# How a Minibinder Meets the N-Terminal Domain of a *Blautia* Carbohydrate Kinase

The target is the FGGY N-terminal domain of a carbohydrate kinase from an unclassified *Blautia*.

Target sequence: MEQKNLILGFDFGEKYSQFCCYDRGTHTAVSIPVKEGEEAVEFPTAIAKKRNEETWKTGPDAEKSAHAENGIWLDNLYEICMGSRICQIENRDYTPGEVLGTFLREALKMIGIERPDQQIQAMMITTAI

Starting binder sequence: MRRRLTAEEALERFLDEGDVEAVAESGSPLIVPDDARDAFPAELRRAARSGFDAREVWDTLVR

Backbone model:
Amino acid sequence: MEQKNLILGFDFGEKYSQFCCYDRGTHTAVSIPVKEGEEAVEFPTAIAKKRNEETWKTGPDAEKSAHAENGIWLDNLYEICMGSRICQIENRDYTPGEVLGTFLREALKMIGIERPDQQIQAMMITTAI
Amino acid sequence: MRRRLTAEEALERFLDEGDVEAVAESGSPLIVPDDARDAFPAELRRAARSGFDAREVWDTLVR
């Protein structure tokens, strides 16, 4: 039974982003690998969308998937999210917060967090300086 | 020199050391959900600020 107990950190970088998880038992935050069993913790600050569908994907292989499917590839999420302008994708408007939330949703799925409202107690998001 | 914190460092500074000033000096971190009071003491939560709408980010990512 999964209960709401995860305290996460998220580095929202210009080019690459990463997650970490705080362990109250050890008083440390530990980076979360992009895929279980791998060393890589960073993934591109970018997202792919399948055309005419609400199907999004992020992660190290998302660019290749977008190109192979002739999808939409956005690799400037930091600029979009840190700005104040409405972003239009396939005739639908997105605020900067909605873009960030969409990116986070897909990034959380990538690292195995499928039910964030049931699993995450809190998340701290930091931006590049 | 400005202090720079990764999310890992920010969490440890907030949760382990209670160092509100270090996190505030690192920029304007966002805490989601906006009402995460039980995970962070109120004074630490109030010190973490950003230009984003925390409720909007959270409501979007849980959909």

The structures and the effects on binding described here were all computed, not measured; they are likely, but remain unverified.

## Strand 1 of the binder

The first round tested p.Leu30Tyr. Leu30 lay on the binder's strand 1, only grazing the target's Met123 and Met124. The mutation was expected to weaken binding, so Leu30 stayed. Tyr30 packed against the target's Ile125 and paired with it backbone to backbone, while the binder's Ala7 lost its backbone hydrogen bond to the target's Asp11. These contacts do not plainly explain the result.

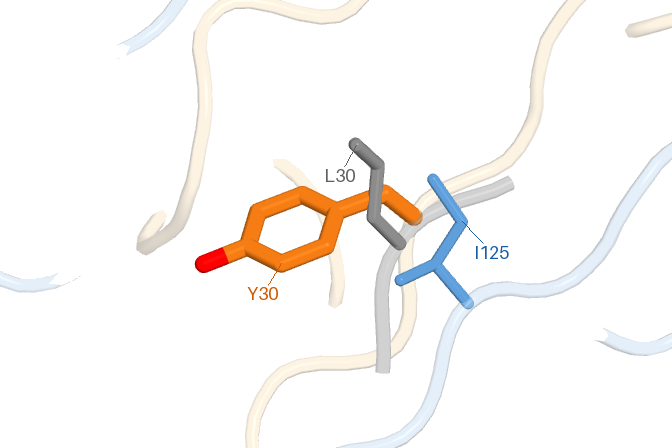
The p.Leu30Tyr mutation beside the target's Ile125, with the old side chain in gray, the new one in orange and the target residue in blue. Dashes in these pictures mark polar contacts in a single prediction; a bond that most other predictions lack is treated as absent in the text.

The next round moved one residue back along the strand, to p.Pro29Val. Pro29 made only slight contact with the target's Met124 and Ile125. The effect of p.Pro29Val on binding, judged against the incumbent, was predicted to be an improvement, and Val29 was carried forward. It formed a backbone-to-backbone hydrogen bond with the target's Ile125. Valine probably suited the strand better, since proline's ring restricts the backbone and limits its hydrogen bonding.

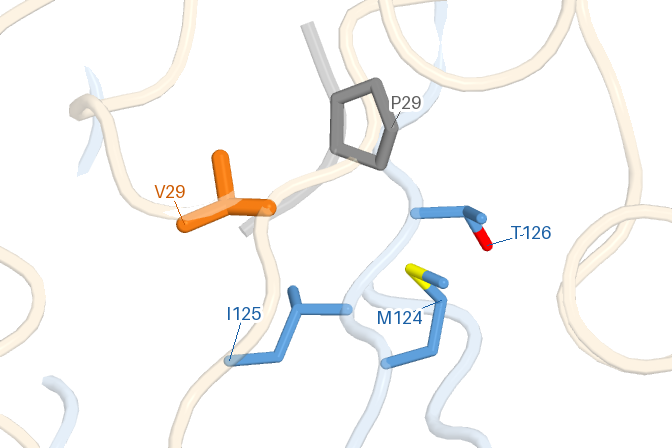
The p.Pro29Val mutation near the target's Met124, Ile125 and Thr126.

## The end of helix 3 and the neighboring loops

In p.Val62Trp, the residue replaced sat near the end of the binder's helix 3, against the target's Pro116 and Asp117. Against the incumbent, p.Val62Trp likely lost on binding, and Val62 was kept. Trp62 rested on the same two target residues, but the binder's Leu11 lost its contact with the target's Leu8. The larger ring system may simply have been too bulky here.

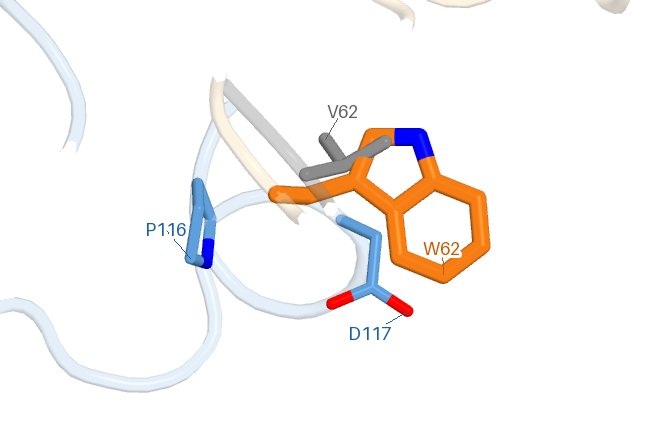
The p.Val62Trp mutation against the target's Pro116 and Asp117.

Three loop mutations came together next: p.Thr6Arg + p.Pro33Ile + p.Gly51Glu. Thr6 was close to the target's Asp11 and Thr126, Pro33 leaned on the target's Lys4, and Gly51 lay near its Cys81, Met82 and Pro96. With all three, the binder was predicted to hold the target less firmly, and none was kept. Arg6 gained a salt bridge with the target's Asp11 and a hydrogen bond to its Gln18, and Glu51 packed against Met82. Ile33, however, left Lys4 for a light brush with Gln121 and Ala122. Elsewhere, the binder's Val32 lost its packing on the target's Ala122, and Glu56 its packing on Thr95. The new charge pair evidently did not make up for the other changes, but the round cannot say which mutation did the harm.

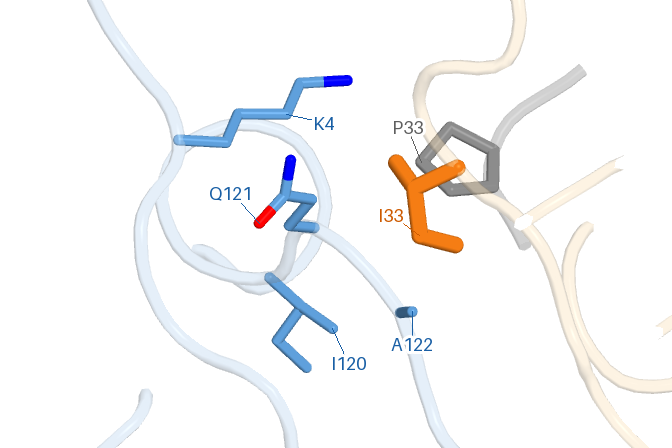
The p.Pro33Ile mutation near the target's Lys4, Ile120, Gln121 and Ala122.

## The face of helix 1

In p.Glu8Arg, an acidic residue on the binder's helix 1 gave way to a basic one. Glu8 packed against the target's Cys20 and Ala29, and its side chain hydrogen-bonded to both the backbone and the side chain of Ser31. Once the mutation was made, the interaction with the target was predicted to be preserved as in the incumbent, which stayed unchanged. Arg8 packed on Ala29 and hydrogen-bonded to that residue's backbone instead. One polar contact had apparently replaced another, with little need for a particular charge.

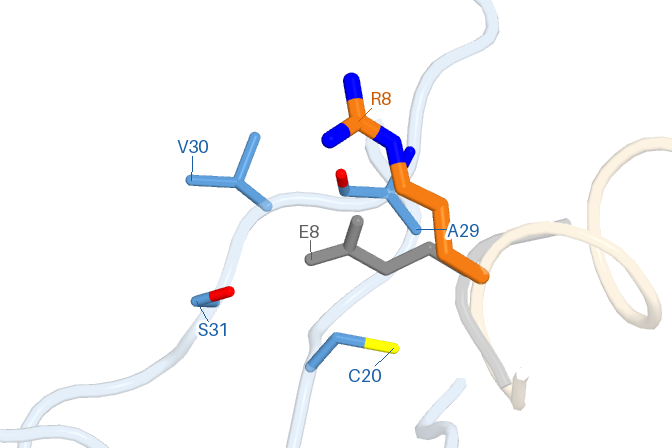
The p.Glu8Arg mutation near the target's Cys20, Ala29, Val30 and Ser31.

The following round combined p.Leu11Gln + p.Leu30Phe + p.Phe52Tyr. On helix 1, Leu11 nestled among the target's Leu8, Gly9, Tyr22, Ala29 and Met124. Leu30 touched Met124, and Phe52, in a loop, covered Met82, Pro96 and Leu100. Against the target, the triple variant was predicted to perform far worse than the incumbent, and it was dropped. Gln11 hydrogen-bonded to the backbone of Ile7 and Leu8 but no longer packed on Leu8 or Ala29. Phe30 added contact with Ala122, and Tyr52 kept its predecessor's three neighbors. A polar side chain among largely nonpolar neighbors is a plausible cause, though the mutations were not separated.

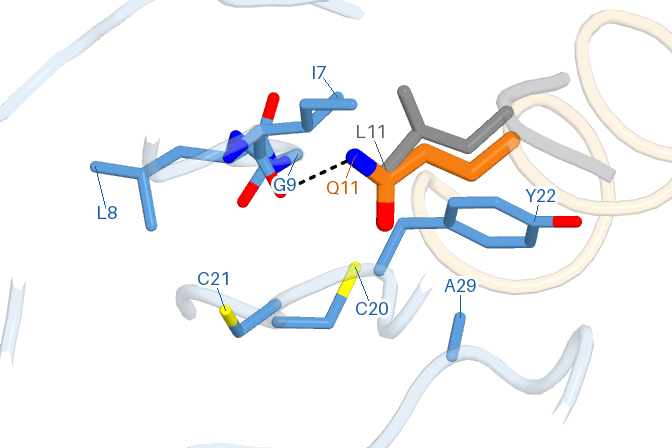
The p.Leu11Gln mutation among the target's Ile7, Leu8, Gly9, Cys20, Cys21, Tyr22 and Ala29.

Leu11 was changed again in p.Leu11Arg + p.Leu15Met. Leu15, one helical turn further on, packed against the target's Ile7 and Tyr22. The pair was expected to weaken binding greatly, and both leucines stayed. Arg11 settled on no part of the target, and Met15 came only loosely near the target's Arg24. The binder's Ala7 also lost its packing on Phe10 and its backbone hydrogen bond to Thr126. Arginine's charge probably fitted this nonpolar site badly, but Met15 may share the blame.

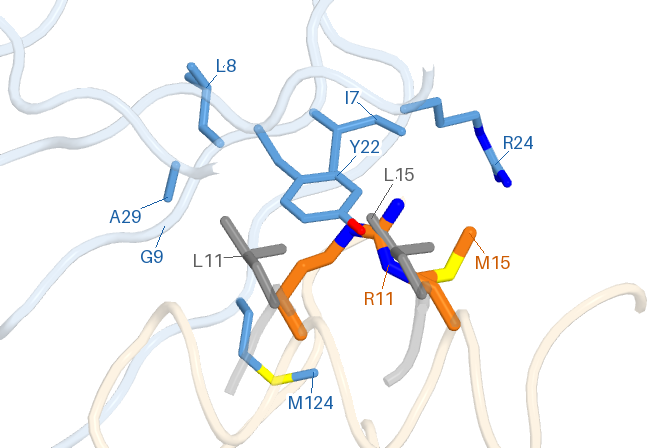
The p.Leu11Arg + p.Leu15Met mutations near the target's Ile7, Leu8, Gly9, Tyr22, Arg24, Ala29 and Met124.

Another round paired p.Leu11Phe with p.Arg63Ala. Leu11 had the same neighbors as before, while Arg63, at the binder's C-terminus, formed a salt bridge with the target's Glu98. The effect of p.Leu11Phe + p.Arg63Ala on binding, judged against the incumbent, was predicted to be a large reduction, so neither was adopted. Phe11 packed on Ile7, Leu8, Met123 and Met124, but gave up Gly9, Tyr22 and Ala29. Ala63 lost the salt bridge, and the binder's Glu8 lost its hydrogen bonds to Ser31. The larger ring and the missing charge are both possible causes.

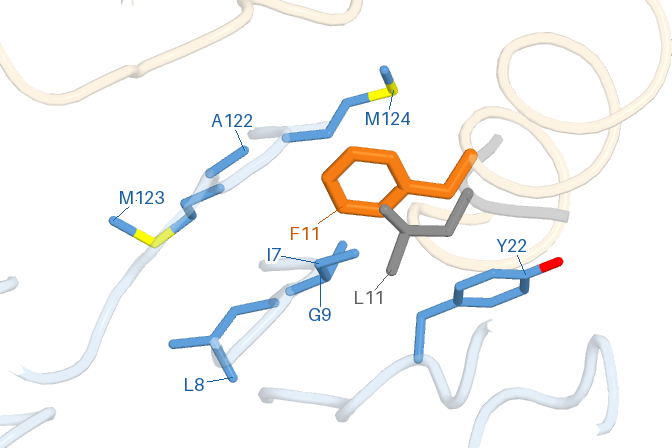
The p.Leu11Phe mutation among the target's Ile7, Leu8, Gly9, Tyr22, Ala122, Met123 and Met124.

## Loop residues 35 and 40, and the far half of helix 1

In p.Asp35His, the original loop residue made a salt bridge with the target's Lys4. Against the incumbent, p.Asp35His likely tied on binding, and Asp35 was retained. His35 hovered near the target's Asp117 and Ile120 without real packing, and the binder's Pro33 lost its contact with Lys4. The salt bridge was probably worth little overall.

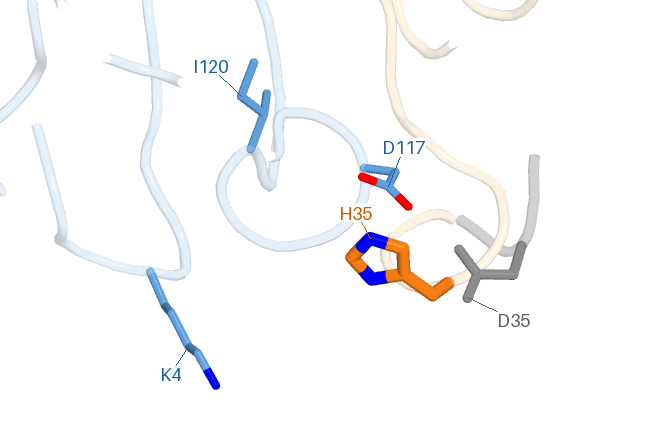
The p.Asp35His mutation near the target's Lys4, Asp117 and Ile120.

Next came p.Asp16Asn + p.Ser28Gly + p.Phe40Tyr. Asp16, on helix 1, packed on and hydrogen-bonded to the target's His27; Ser28 touched Met124, and Phe40 covered Ala122. With these mutations, the binder was predicted to hold the target more firmly, and all three joined the incumbent. Asn16 packed on and hydrogen-bonded to Tyr22, and its side chain also bonded to the backbone of His27. Tyr40 stayed on Ala122 and added a hydrogen bond to Gln121, while Gly28 kept only faint contact. The new polar contacts may have helped, but no single mutation can be credited.

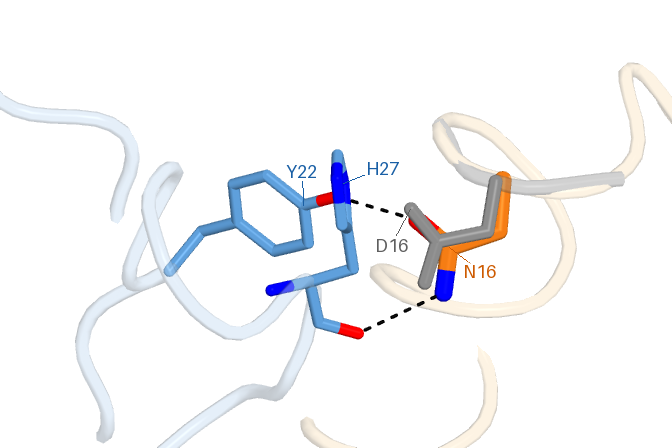
The p.Asp16Asn mutation beside the target's Tyr22 and His27.

The round after that tried p.Phe14Tyr + p.Ala54Pro. Phe14, on helix 1, packed on the target's Met124; Ala54, near the start of helix 3, had no lasting contact. Once both were made, the interaction with the target was predicted to be strengthened, and both were carried forward. Tyr14 still packed on Met124, and Pro54 still stood clear of the target. Nearby, the binder's Phe52 gained a backbone-to-backbone hydrogen bond with Cys81. Proline may have steadied the start of the helix, but the direct contacts do not settle which mutation mattered.

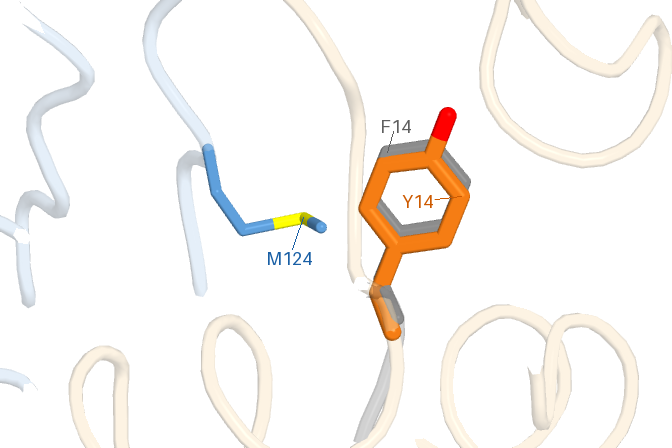
The p.Phe14Tyr mutation against the target's Met124.

## Basic residues in the loops

In p.Arg4Lys, the arginine replaced hydrogen-bonded to the target's Thr127 and packed on Ile129. Against the target, the p.Arg4Lys variant was predicted to perform on par with the incumbent, which kept Arg4. Lys4 of the binder made the same two contacts, as might be expected when one long, positively charged side chain replaces another.

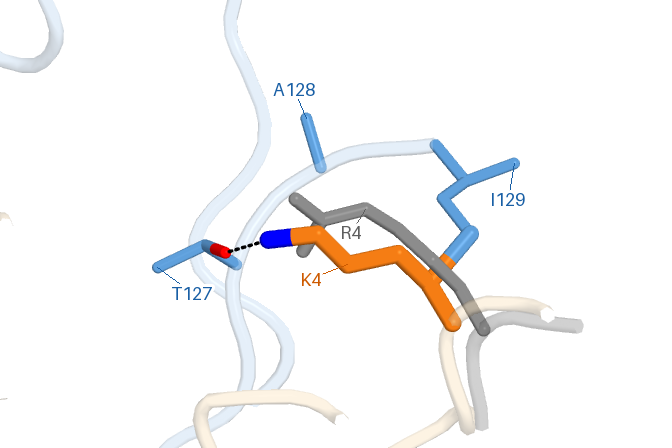
The p.Arg4Lys mutation near the target's Thr127, Ala128 and Ile129.

The same exchange was made in another loop, as p.Arg49Lys, where the arginine had no lasting contact with the target. The mutation was expected to leave binding as it was, and Arg49 stayed. Lys49 made no lasting contact either, and the positive charge was unchanged.

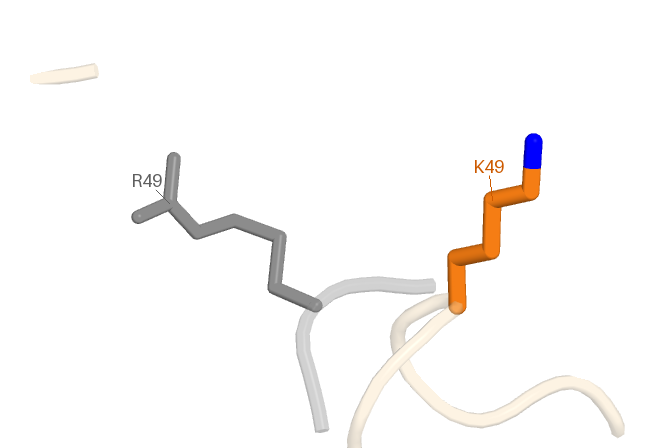
The p.Arg49Lys mutation, with the old binder laid onto the new pose and no target residue close enough to be drawn.

## Residues 32 and 50, then helices 1 and 3

The next round joined p.Val32Pro + p.Ser50Ala. Val32 packed on the target's Ala122, while Ser50 lay just within reach of Met82. The effect of the pair on binding, judged against the incumbent, was predicted to be a large reduction, and both were rejected. Pro32 lost its hold on the target. Ala50 packed on Met82, but the neighboring Phe52 lost its backbone hydrogen bond with Cys81. Losing the contact at Ala122 may have contributed.

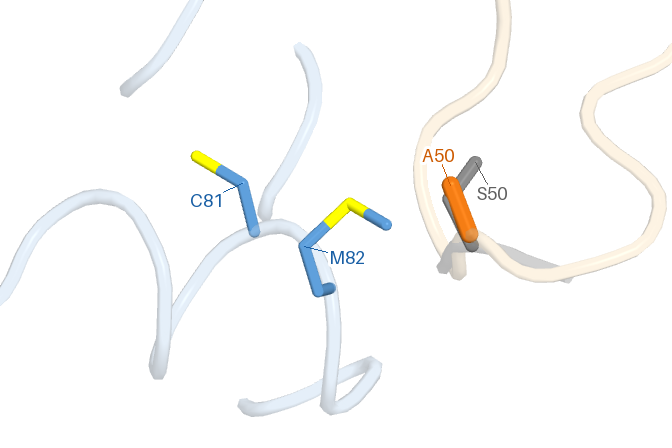
The p.Ser50Ala mutation near the target's Cys81 and Met82.

Ser50 was changed once more in p.Glu8Ala + p.Ser50Ala. Glu8 still packed on Cys20 and Ala29 and hydrogen-bonded to Ser31. Against the incumbent, the pair likely tied on binding, and the incumbent stood. Ala8 lost those hydrogen bonds and most of the packing, while Ala50 again packed on Met82. The bonds from Glu8 were probably not essential, and p.Ser50Ala now looked a less likely source of the previous round's loss than p.Val32Pro.

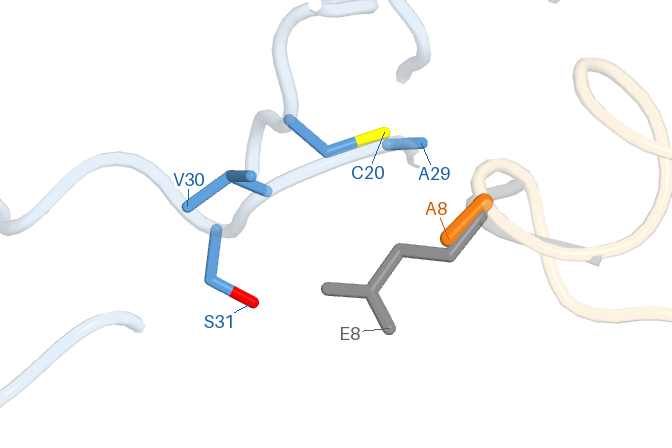
The p.Glu8Ala mutation near the target's Cys20, Ala29, Val30 and Ser31.

The last round tested p.Val57Lys, on helix 3, where Val57 packed against the target's Gly97 and Leu100. With p.Val57Lys, the binder was predicted to hold the target far less firmly, and Val57 remained. Lys57 kept Leu100 but lost Gly97. The binder's Phe52 lost its backbone bond with Cys81 and its packing on Pro96, and Glu56 lost its hydrogen bond to Thr95. A charged side chain was probably a poor match for this nonpolar contact.

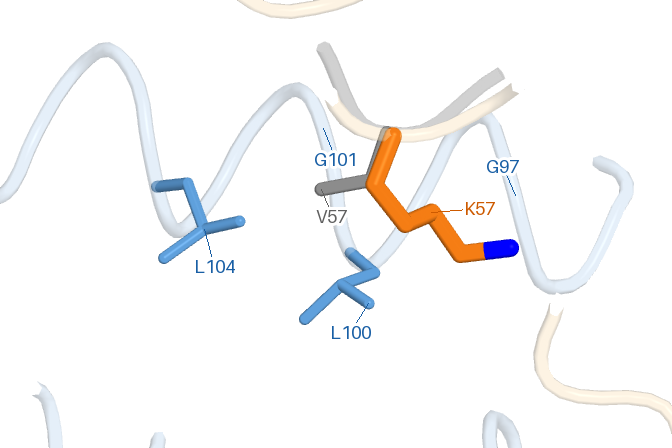
The p.Val57Lys mutation near the target's Gly97, Leu100, Gly101 and Leu104.

## The finished complex

The best design was therefore the one that emerged from p.Phe14Tyr + p.Ala54Pro. It also carried p.Pro29Val, p.Asp16Asn, p.Ser28Gly and p.Phe40Tyr, and was predicted to bind far better than the starting design.

Final binder sequence: MRRRLTAEEALERYLNEGDVEAVAESGGVLIVPDDARDAYPAELRRAARSGFDPREVWDTLVR

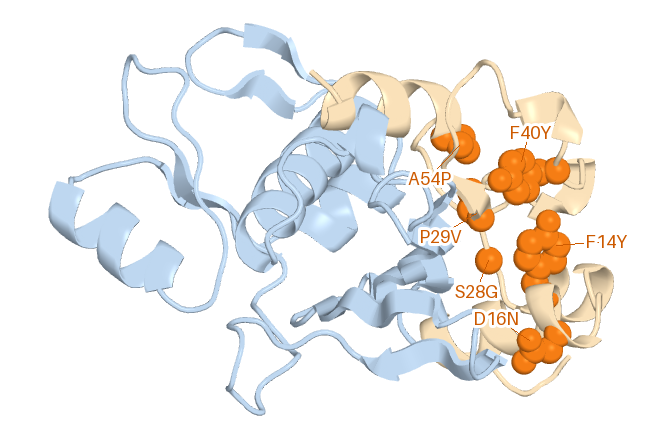
The whole final complex, with the target in pale blue, the binder in pale orange and the side chains that differ from the start shown as orange spheres.

## What this target wants from a binder

The predictions favor a nonpolar core on helix 1. Leucine at position 11 faces the target's Leu8, Gly9, Ala29 and Met124, and every round that replaced it, whether with glutamine, arginine or phenylalanine, fared far worse, though always alongside other mutations. Leu15, against Ile7 and Tyr22, is best kept too, on thinner evidence.

On helix 3, the predictions favor a compact nonpolar residue at position 57, facing Gly97 and Leu100, and advise against lysine there. At position 62, valine is favored over tryptophan.

On strand 1, valine is favored over proline at position 29, where it pairs with the target's Ile125, and leucine over tyrosine at position 30. Proline at position 32 is best avoided, although its test was a combined one.

Around the rim, asparagine at 16 and tyrosine at 40 offer hydrogen bonds to Tyr22, His27 and Gln121. They came in together with Gly28, so their separate worth is unknown, as it is for Tyr14 and Pro54. Positions 4, 8, 35 and 49 tolerated the changes tried, which makes them reasonable places to adjust other properties. A new salt bridge is no guarantee of gain: the one to Asp11 arrived in a losing combination, and the one to Lys4 could be lost without predicted cost.